User: The target is holo-[acyl-carrier-protein] synthase: MIQGIGVDIIKIERIKKAIERSGKGFIDRVFTIGEQNYCLSMKNKFQHFAVRFAAKEAVLKTFGLGWNSISWKSIEVVNDENGSPMVILHGKIKTVSPGKMFISLSHFEEYAIAFVILEKS
The starting nanobody, numbered sequentially along its chain, is: QVQLVESGGGLVQAGGSLRLSCGASGTTVSSYDMGWYRQASGKQRELVASIFTDGGTDYADSVKGRFTISRDNAKNTVYLQMNSLKPEDTAVYYCKADDTKDPDGDDYWGQGTQVTVSS
All structures and binding outcomes here are computational predictions, and none comes from an assay.

Is there any binding benefit from D33E/T53S/D107T?

Reply: None. It's a large predicted liability. In the starting design, the binder's Asp33 in CDR1 hydrogen-bonds to the target's Ser71 and forms a salt bridge with Lys73. Its Thr53 in CDR2 bonds to the target's Ser69 backbone, while its Asp107 in CDR3 only grazes Gly25 and Arg29. The variant cannot be placed reliably on the target, and no single change can be blamed.

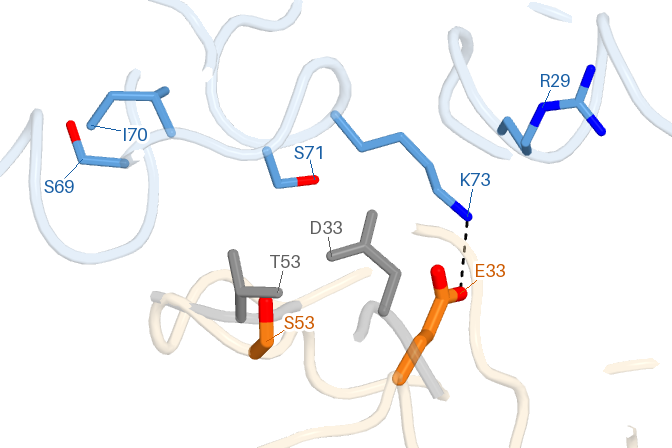
D33E and T53S near the target's Ser69, Ser71 and Lys73, with old side chains gray, new ones orange and target residues blue. Only one of the repeated predictions is pictured each time, with dashes for its possible hydrogen bonds; the text counts only contacts that most of the models share.

User: Is the G56P/D98H/G105L variant worth pursuing for binding?

Reply: No, it's predicted to bind far worse, with no dependable binding position. Originally, Gly56 in CDR2 skims the target's His90 and Gly91, and CDR3 holds the target's Arg29 through an Asp98 salt bridge and a Gly105 backbone hydrogen bond. Removing a negative charge and two flexible glycines together could disturb both loops.

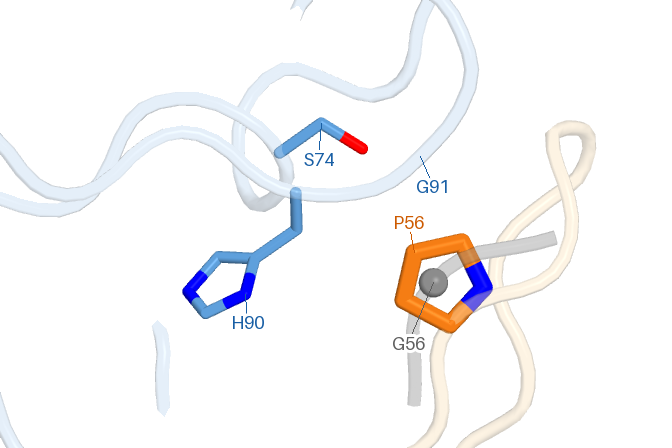
G56P beside the target's Ser74, His90 and Gly91.

User: Consider G56A alone. Does it raise, lower, or preserve binding?

Reply: It lowers predicted binding sharply. Alanine rests against the target's His90, which glycine hardly reached, and the binder's Asp107 gains a salt bridge with Arg29. But its Asp54 bonds differently to the target's Lys92 backbone, and its Asp58 leaves Thr32. These shifts seem small for such a loss, so CDR2 may need a backbone shape that glycine adopts most easily.

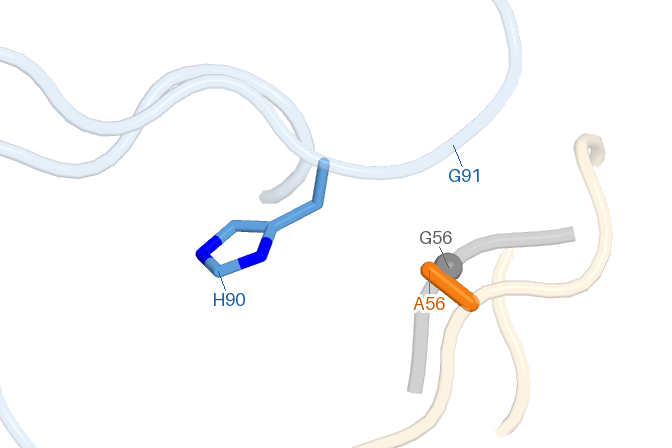
G56A next to the target's His90 and Gly91.

User: Does binding gain anything from D33N/T53K/D107N?

Reply: No, the predicted cost is large, and the binder finds no convincing placement. Asparagine cannot reproduce Asp33's salt bridge with the target's Lys73, and a long, positive lysine replaces the threonine that bonded to Ser69. With Asp107 also neutralized, the binder may be less suited to a surface bearing Lys73 and Arg29.

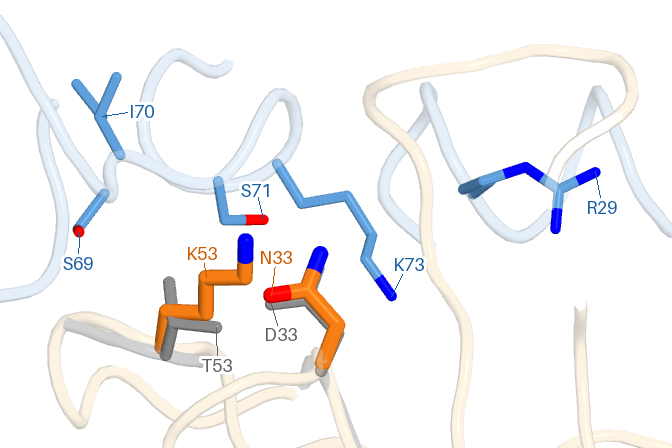
D33N and T53K, laid onto the earlier design's pose, near the target's Arg29, Ser69, Ser71 and Lys73.

User: Is D106Q worth pursuing?

Reply: Not for binding, which is predicted to stay about the same. Asp106 in CDR3 only brushes the target's Arg29, and glutamine makes no lasting contact, so this charge seems dispensable. The starting design remains the running best.

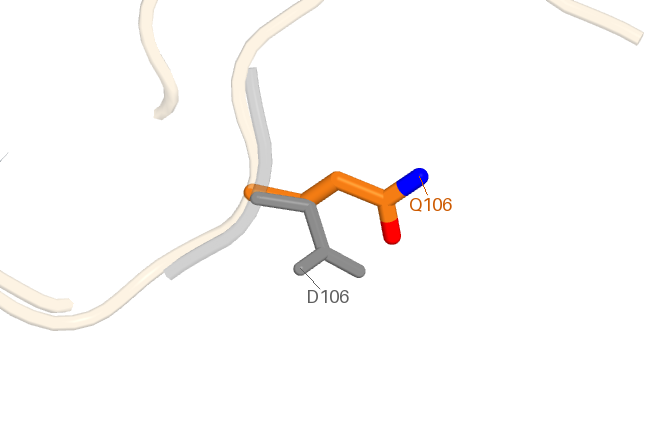
D106Q, with no target residue close enough to be drawn.

User: Take T53I. Does it raise, lower, or preserve binding?

Reply: It raises predicted binding. Threonine's hydrogen bond to the target's Ser69 backbone gives way to isoleucine lying along Ser69, Ile70 and Ser71. The binder's Ser50 also gains a hydrogen bond to Lys73, and its Asp107 a salt bridge with Arg29. Broader nonpolar contact with this target loop apparently outweighs the lost bond. This becomes the running best.

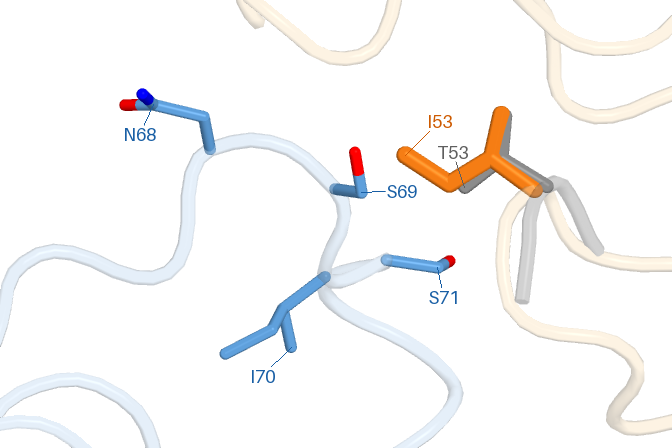
T53I against the target's Asn68, Ser69, Ile70 and Ser71.

User: Any benefit from adding D33H?

Reply: None. It's a severe predicted liability that leaves the binding position uncertain. Aspartate paired with the target's Lys73 and hydrogen-bonded to Ser71. Histidine is bulkier and lacks the negative charge, and either difference could spoil that fit.

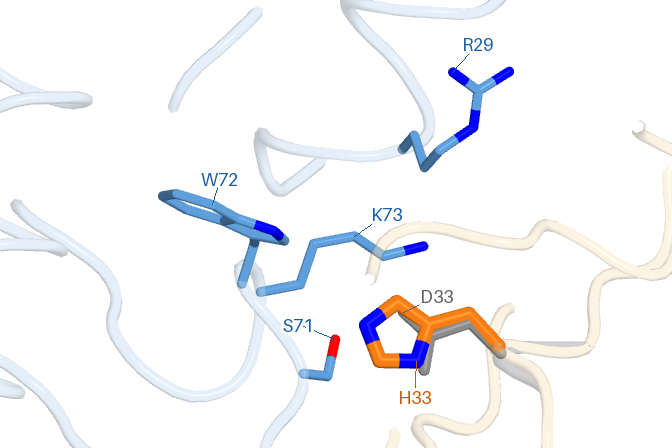
D33H, laid onto the earlier design's pose, near the target's Ser71, Trp72 and Lys73.

User: Is the T28I/F52W/D104E variant worth pursuing?

Reply: Yes, it's predicted to bind better. In CDR2, Trp52 keeps phenylalanine's contacts with the target's Ser71, Lys73 and Ser74 and extends to His90. In CDR3, Glu104 pairs with the target's Arg14, where aspartate paired with Arg21, and leans on Phe26. The binder's position 28 has no stable contact either way.

Elsewhere, the binder's Asp54 reaches Ile70 and its Thr100 bonds to the Trp67 backbone, while its Ser50 bond and some packing by Asp33 and Asp58 disappear. The larger ring and longer acid are plausible contributors, but neither is tested alone. All three changes join the running best.

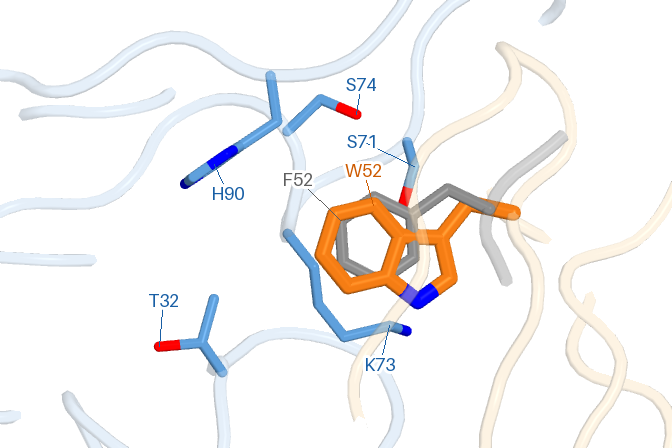
F52W among the target's Thr32, Ser71, Lys73, Ser74 and His90.

User: Consider D98Y. Does binding rise, fall, or hold?

Reply: It holds, according to the prediction. Here the binder's Asp98 lies against the target's Arg29, and tyrosine covers both Arg29 and Asp28. The binder's Pro103 gains contact with Phe26 and its Lys96 is no longer near the like-charged Arg29, but its Thr100 loses hydrogen bonds to Trp67 and Trp72. These effects may cancel, and Asp98 stays.

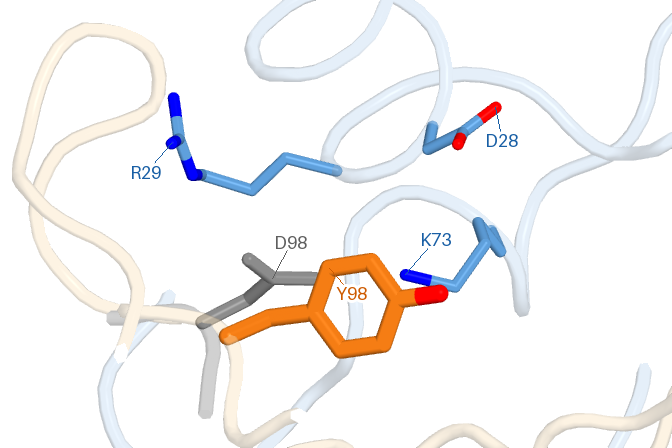
D98Y near the target's Asp28, Arg29 and Lys73.

User: Is there a binding benefit from D33Y?

Reply: None. The predicted loss is large, and no trustworthy arrangement of the complex emerges. Tyrosine replaces the short acid that engaged the target's Ser71 and Lys73. Like histidine, it brings a ring and no negative charge, which suggests this site needs aspartate's size, its charge, or both.

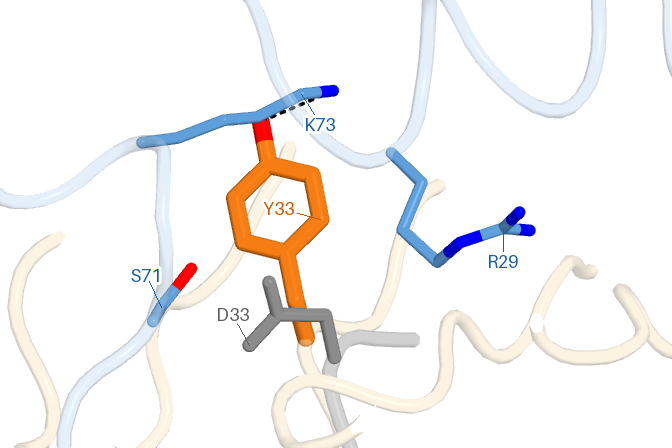
D33Y beside the target's Arg29, Ser71 and Lys73.

User: Is T100G worth pursuing for binding?

Reply: Yes, it's expected to bind better. Threonine in CDR3 bonded to the target's Trp67 backbone and, through its own backbone, to Trp72. Glycine gives up Trp67 and bonds backbone to backbone with Trp72, which the binder's Lys101 backbone now engages too. The binder's Trp52 reaches Thr32, its Asp33 packs against Lys73 again, and its Lys96 is no longer close to Arg29. Its Glu104 leaves Arg14 and Phe26 and pairs with Arg21. Dropping the side chain probably lets the loop settle against Trp72. This is the new running best.

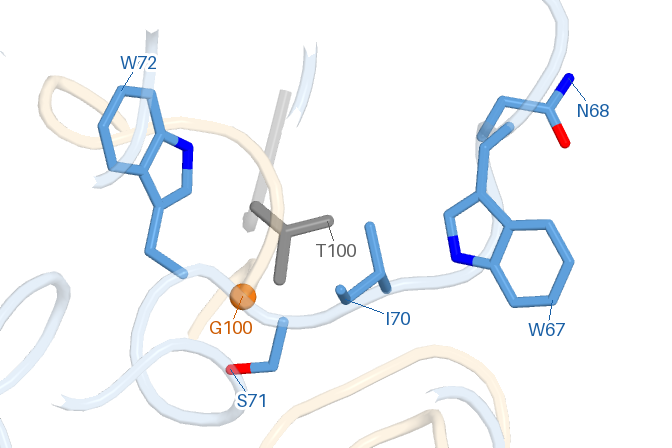
T100G near the target's Trp67, Ser71 and Trp72.

User: Take W52Y/D102S/P103K. Does it raise, lower, or preserve binding?

Reply: It lowers predicted binding greatly, and the binder has no reliable placement. Trp52 spanned the target's surface from Thr32 to His90, while Asp102 only skirted Arg29 and Trp72. Pro103 nestled among the target's Phe26, Val30, Phe53 and Trp72. A charged lysine seems ill-suited to that hydrophobic patch, though the other changes may contribute.

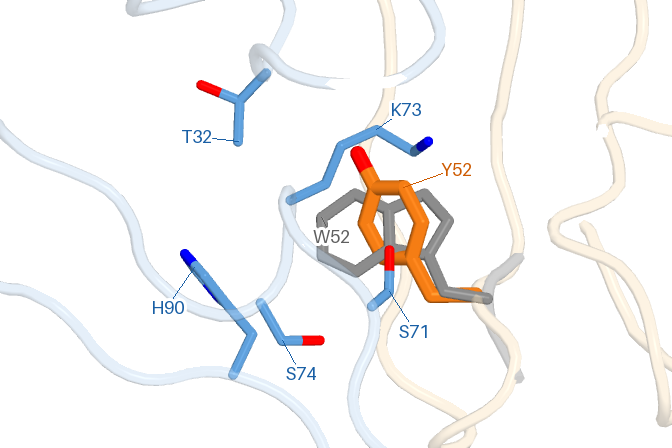
W52Y, laid onto the earlier design's pose, among the target's Thr32, Ser71, Lys73 and His90.

User: Any binding benefit from D58F/G100E/G105A?

Reply: None. It's a major predicted liability, with no well-defined complex. The binder's Asp58 in CDR2 bonded to the target's Ile33 backbone, which phenylalanine's side chain cannot do. Both glycines bonded through their backbones, to the target's Trp72 and Arg29, and side chains might hinder that close approach. The effects can't be separated.

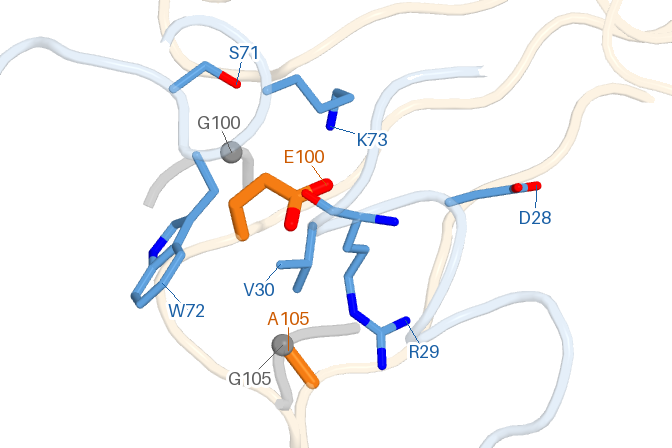
G100E and G105A, laid onto the earlier design's pose, near the target's Arg29, Trp72 and Lys73.

User: Is the D58G/D99S/K101R variant worth pursuing?

Reply: No, it's predicted to bind much worse. Gly58 loses aspartate's hydrogen bond and packing with the target's Ile33, and Ser99 loses a faint contact with Arg29. Arg101 keeps the backbone bond to Trp72 and adds a bond and packing at Asn68, but the binder's Pro103 slips off Val30. Losing the hold on Ile33 is a plausible cause, though it isn't isolated.

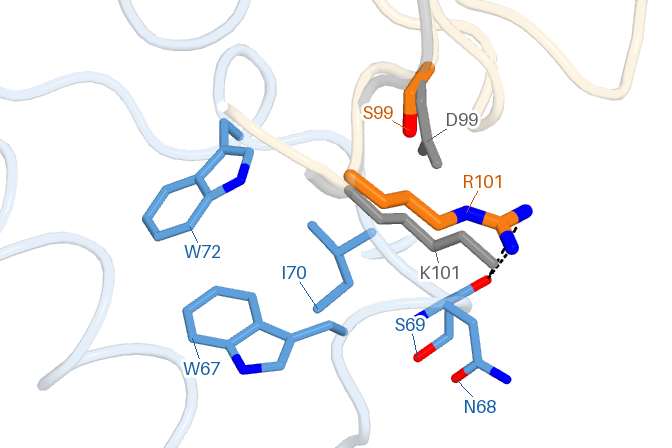
K101R and D99S near the target's Trp67, Asn68 and Trp72.

User: Consider D98E/G100Y/G105T. Is binding raised, lowered, or preserved?

Reply: It's lowered in the prediction. Glu98 keeps the contact with the target's Arg29 and the Lys73 salt bridge that aspartate makes in the running best. Thr105 keeps the backbone bond to Arg29, and Tyr100 still bonds to Trp72 while adding a bond and packing at Ser69. The binder's Glu104 regains Arg14 and Phe26, and its Asp33 loses packing on Lys73. The contacts don't explain the decline well, but replacing the glycines may strain CDR3.

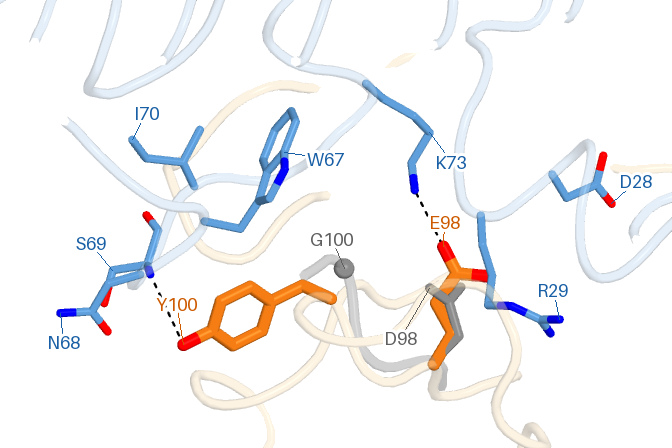
G100Y and D98E near the target's Arg29, Ser69 and Lys73.

User: Does D54P bring any binding benefit?

Reply: No, it's a predicted liability. Asp54 in CDR2 touches the target's Ile70 and hydrogen-bonds to Ser74 and the backbones of Ser71 and Lys92. Proline, with neither a polar side chain nor a backbone NH, only rests against Lys92 and Ile93. The binder's Ile53 gains backbone bonds to Ser71 and Ser74 but leaves Ser69, its Trp52 leaves Ser71, and its Glu104 loses Arg21. The new bonds apparently fall short of compensating.

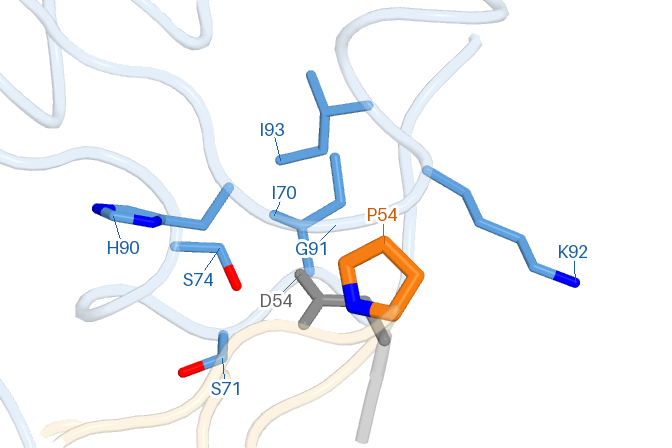
D54P near the target's Ser71, Ser74, Lys92 and Ile93.

User: Is Y59K worth pursuing?

Reply: Not for binding, which is predicted to be essentially unchanged. At this CDR2 position, tyrosine and lysine both just graze the target's Ile33, so the side chain probably matters little. Tyr59 stays.

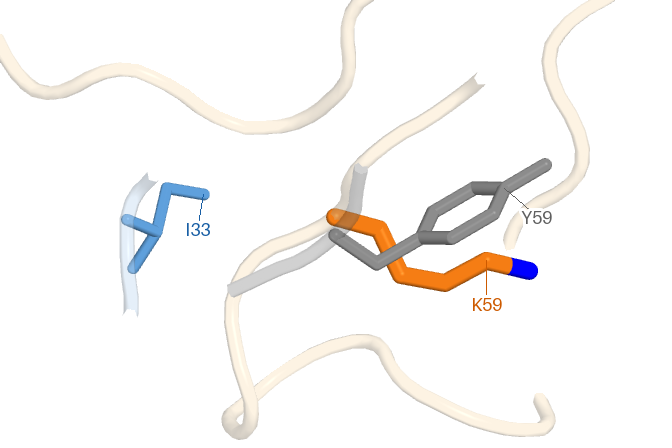
Y59K beside the target's Ile33.

User: Take D102Y/P103L/E104L. Does it raise, lower, or preserve binding?

Reply: It lowers predicted binding steeply. Tyr102 stays peripheral, like the aspartate before it. Leu103 keeps the target's Phe26, Phe53 and Arg29 but loses Val30 and Trp72, and Leu104 trades the Arg21 salt bridge for a glancing contact with Ser22. The binder's Asp98 gains a salt bridge with Arg29, but its Gly100 and Lys101 lose their bonds to Trp72, and its Asp33 loses packing on Lys73. Hydrophobicity alone seems insufficient here, and proline may help shape the loop.

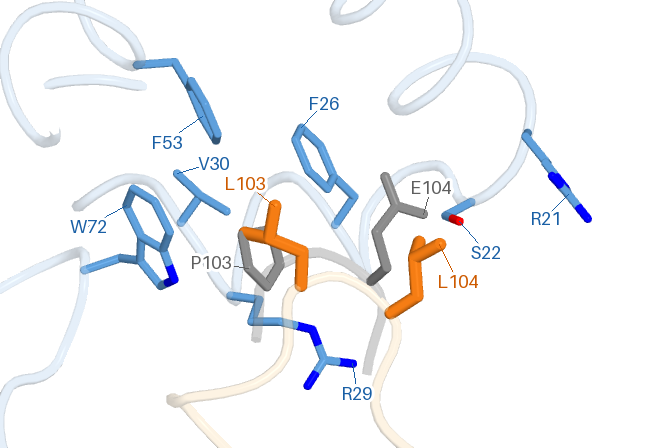
P103L and E104L near the target's Arg21, Phe26, Phe53 and Trp72.

User: Any binding benefit from D54Q?

Reply: No benefit and no harm are predicted. Glutamine keeps aspartate's bonds to the target's Ser71, Ser74 and Lys92 and its contact with Ile70, adding a bond to the Ser69 backbone and contact with Ile93. The binder's Lys101 reaches Ser69, while its Trp52 and Ile53 lose some packing on that loop. Taken with proline, this suggests hydrogen bonding matters more than charge here. Asp54 stays.

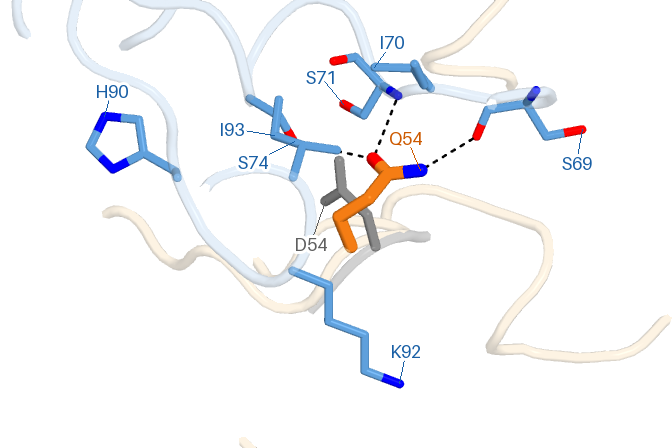
D54Q among the target's Ser69, Ser71, Ser74 and Lys92.

User: Which design is best overall, and what does this target want from a binder?

Reply: The best carries T28I/F52W/T53I/T100G/D104E. It's predicted to bind far better than the start, with a confidently modelled interface.

Its sequence is: QVQLVESGGGLVQAGGSLRLSCGASGTIVSSYDMGWYRQASGKQRELVASIWIDGGTDYADSVKGRFTISRDNAKNTVYLQMNSLKPEDTAVYYCKADDGKDPEGDDYWGQGTQVTVSS

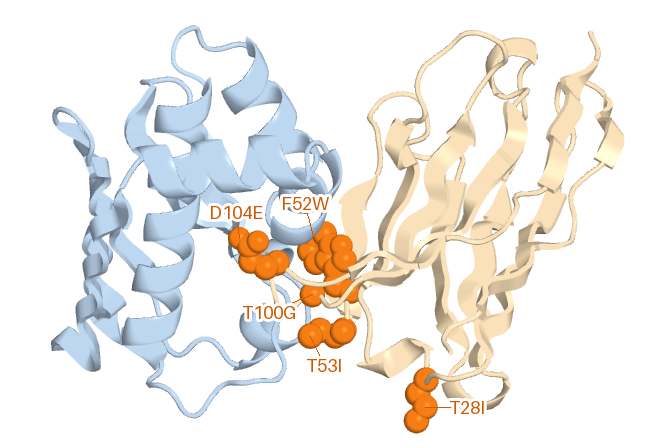
The whole final complex, with the target pale blue, the binder pale orange and side chains that differ from the start as orange spheres.

The predictions favor aspartate at binder position 33, facing the target's Ser71 and Lys73. In CDR2, they favor a large aromatic at 52, isoleucine at 53 along the target's Ser69 to Ser71, a hydrogen-bonding side chain at 54, and glycine at 56. The binder's Asp58 and framework Leu47 hold the target's Ile33, while its framework Tyr37 bonds to Asp28.

In CDR3, they favor glycine at 100, with backbone bonds from 100 and 101 to the target's Trp72. The best design also has Pro103 in the hydrophobic patch, acids at 104 and 107 facing Arg21 and Arg29, and Gly105 bonded to Arg29. Positions 59, 98 and 106 each tolerate the single change tried.

The predictions argue against rings at 33, proline at 54 and even alanine at 56. Replacing Asp58, Pro103 or Gly105 also looks risky, though that evidence comes only from combined changes.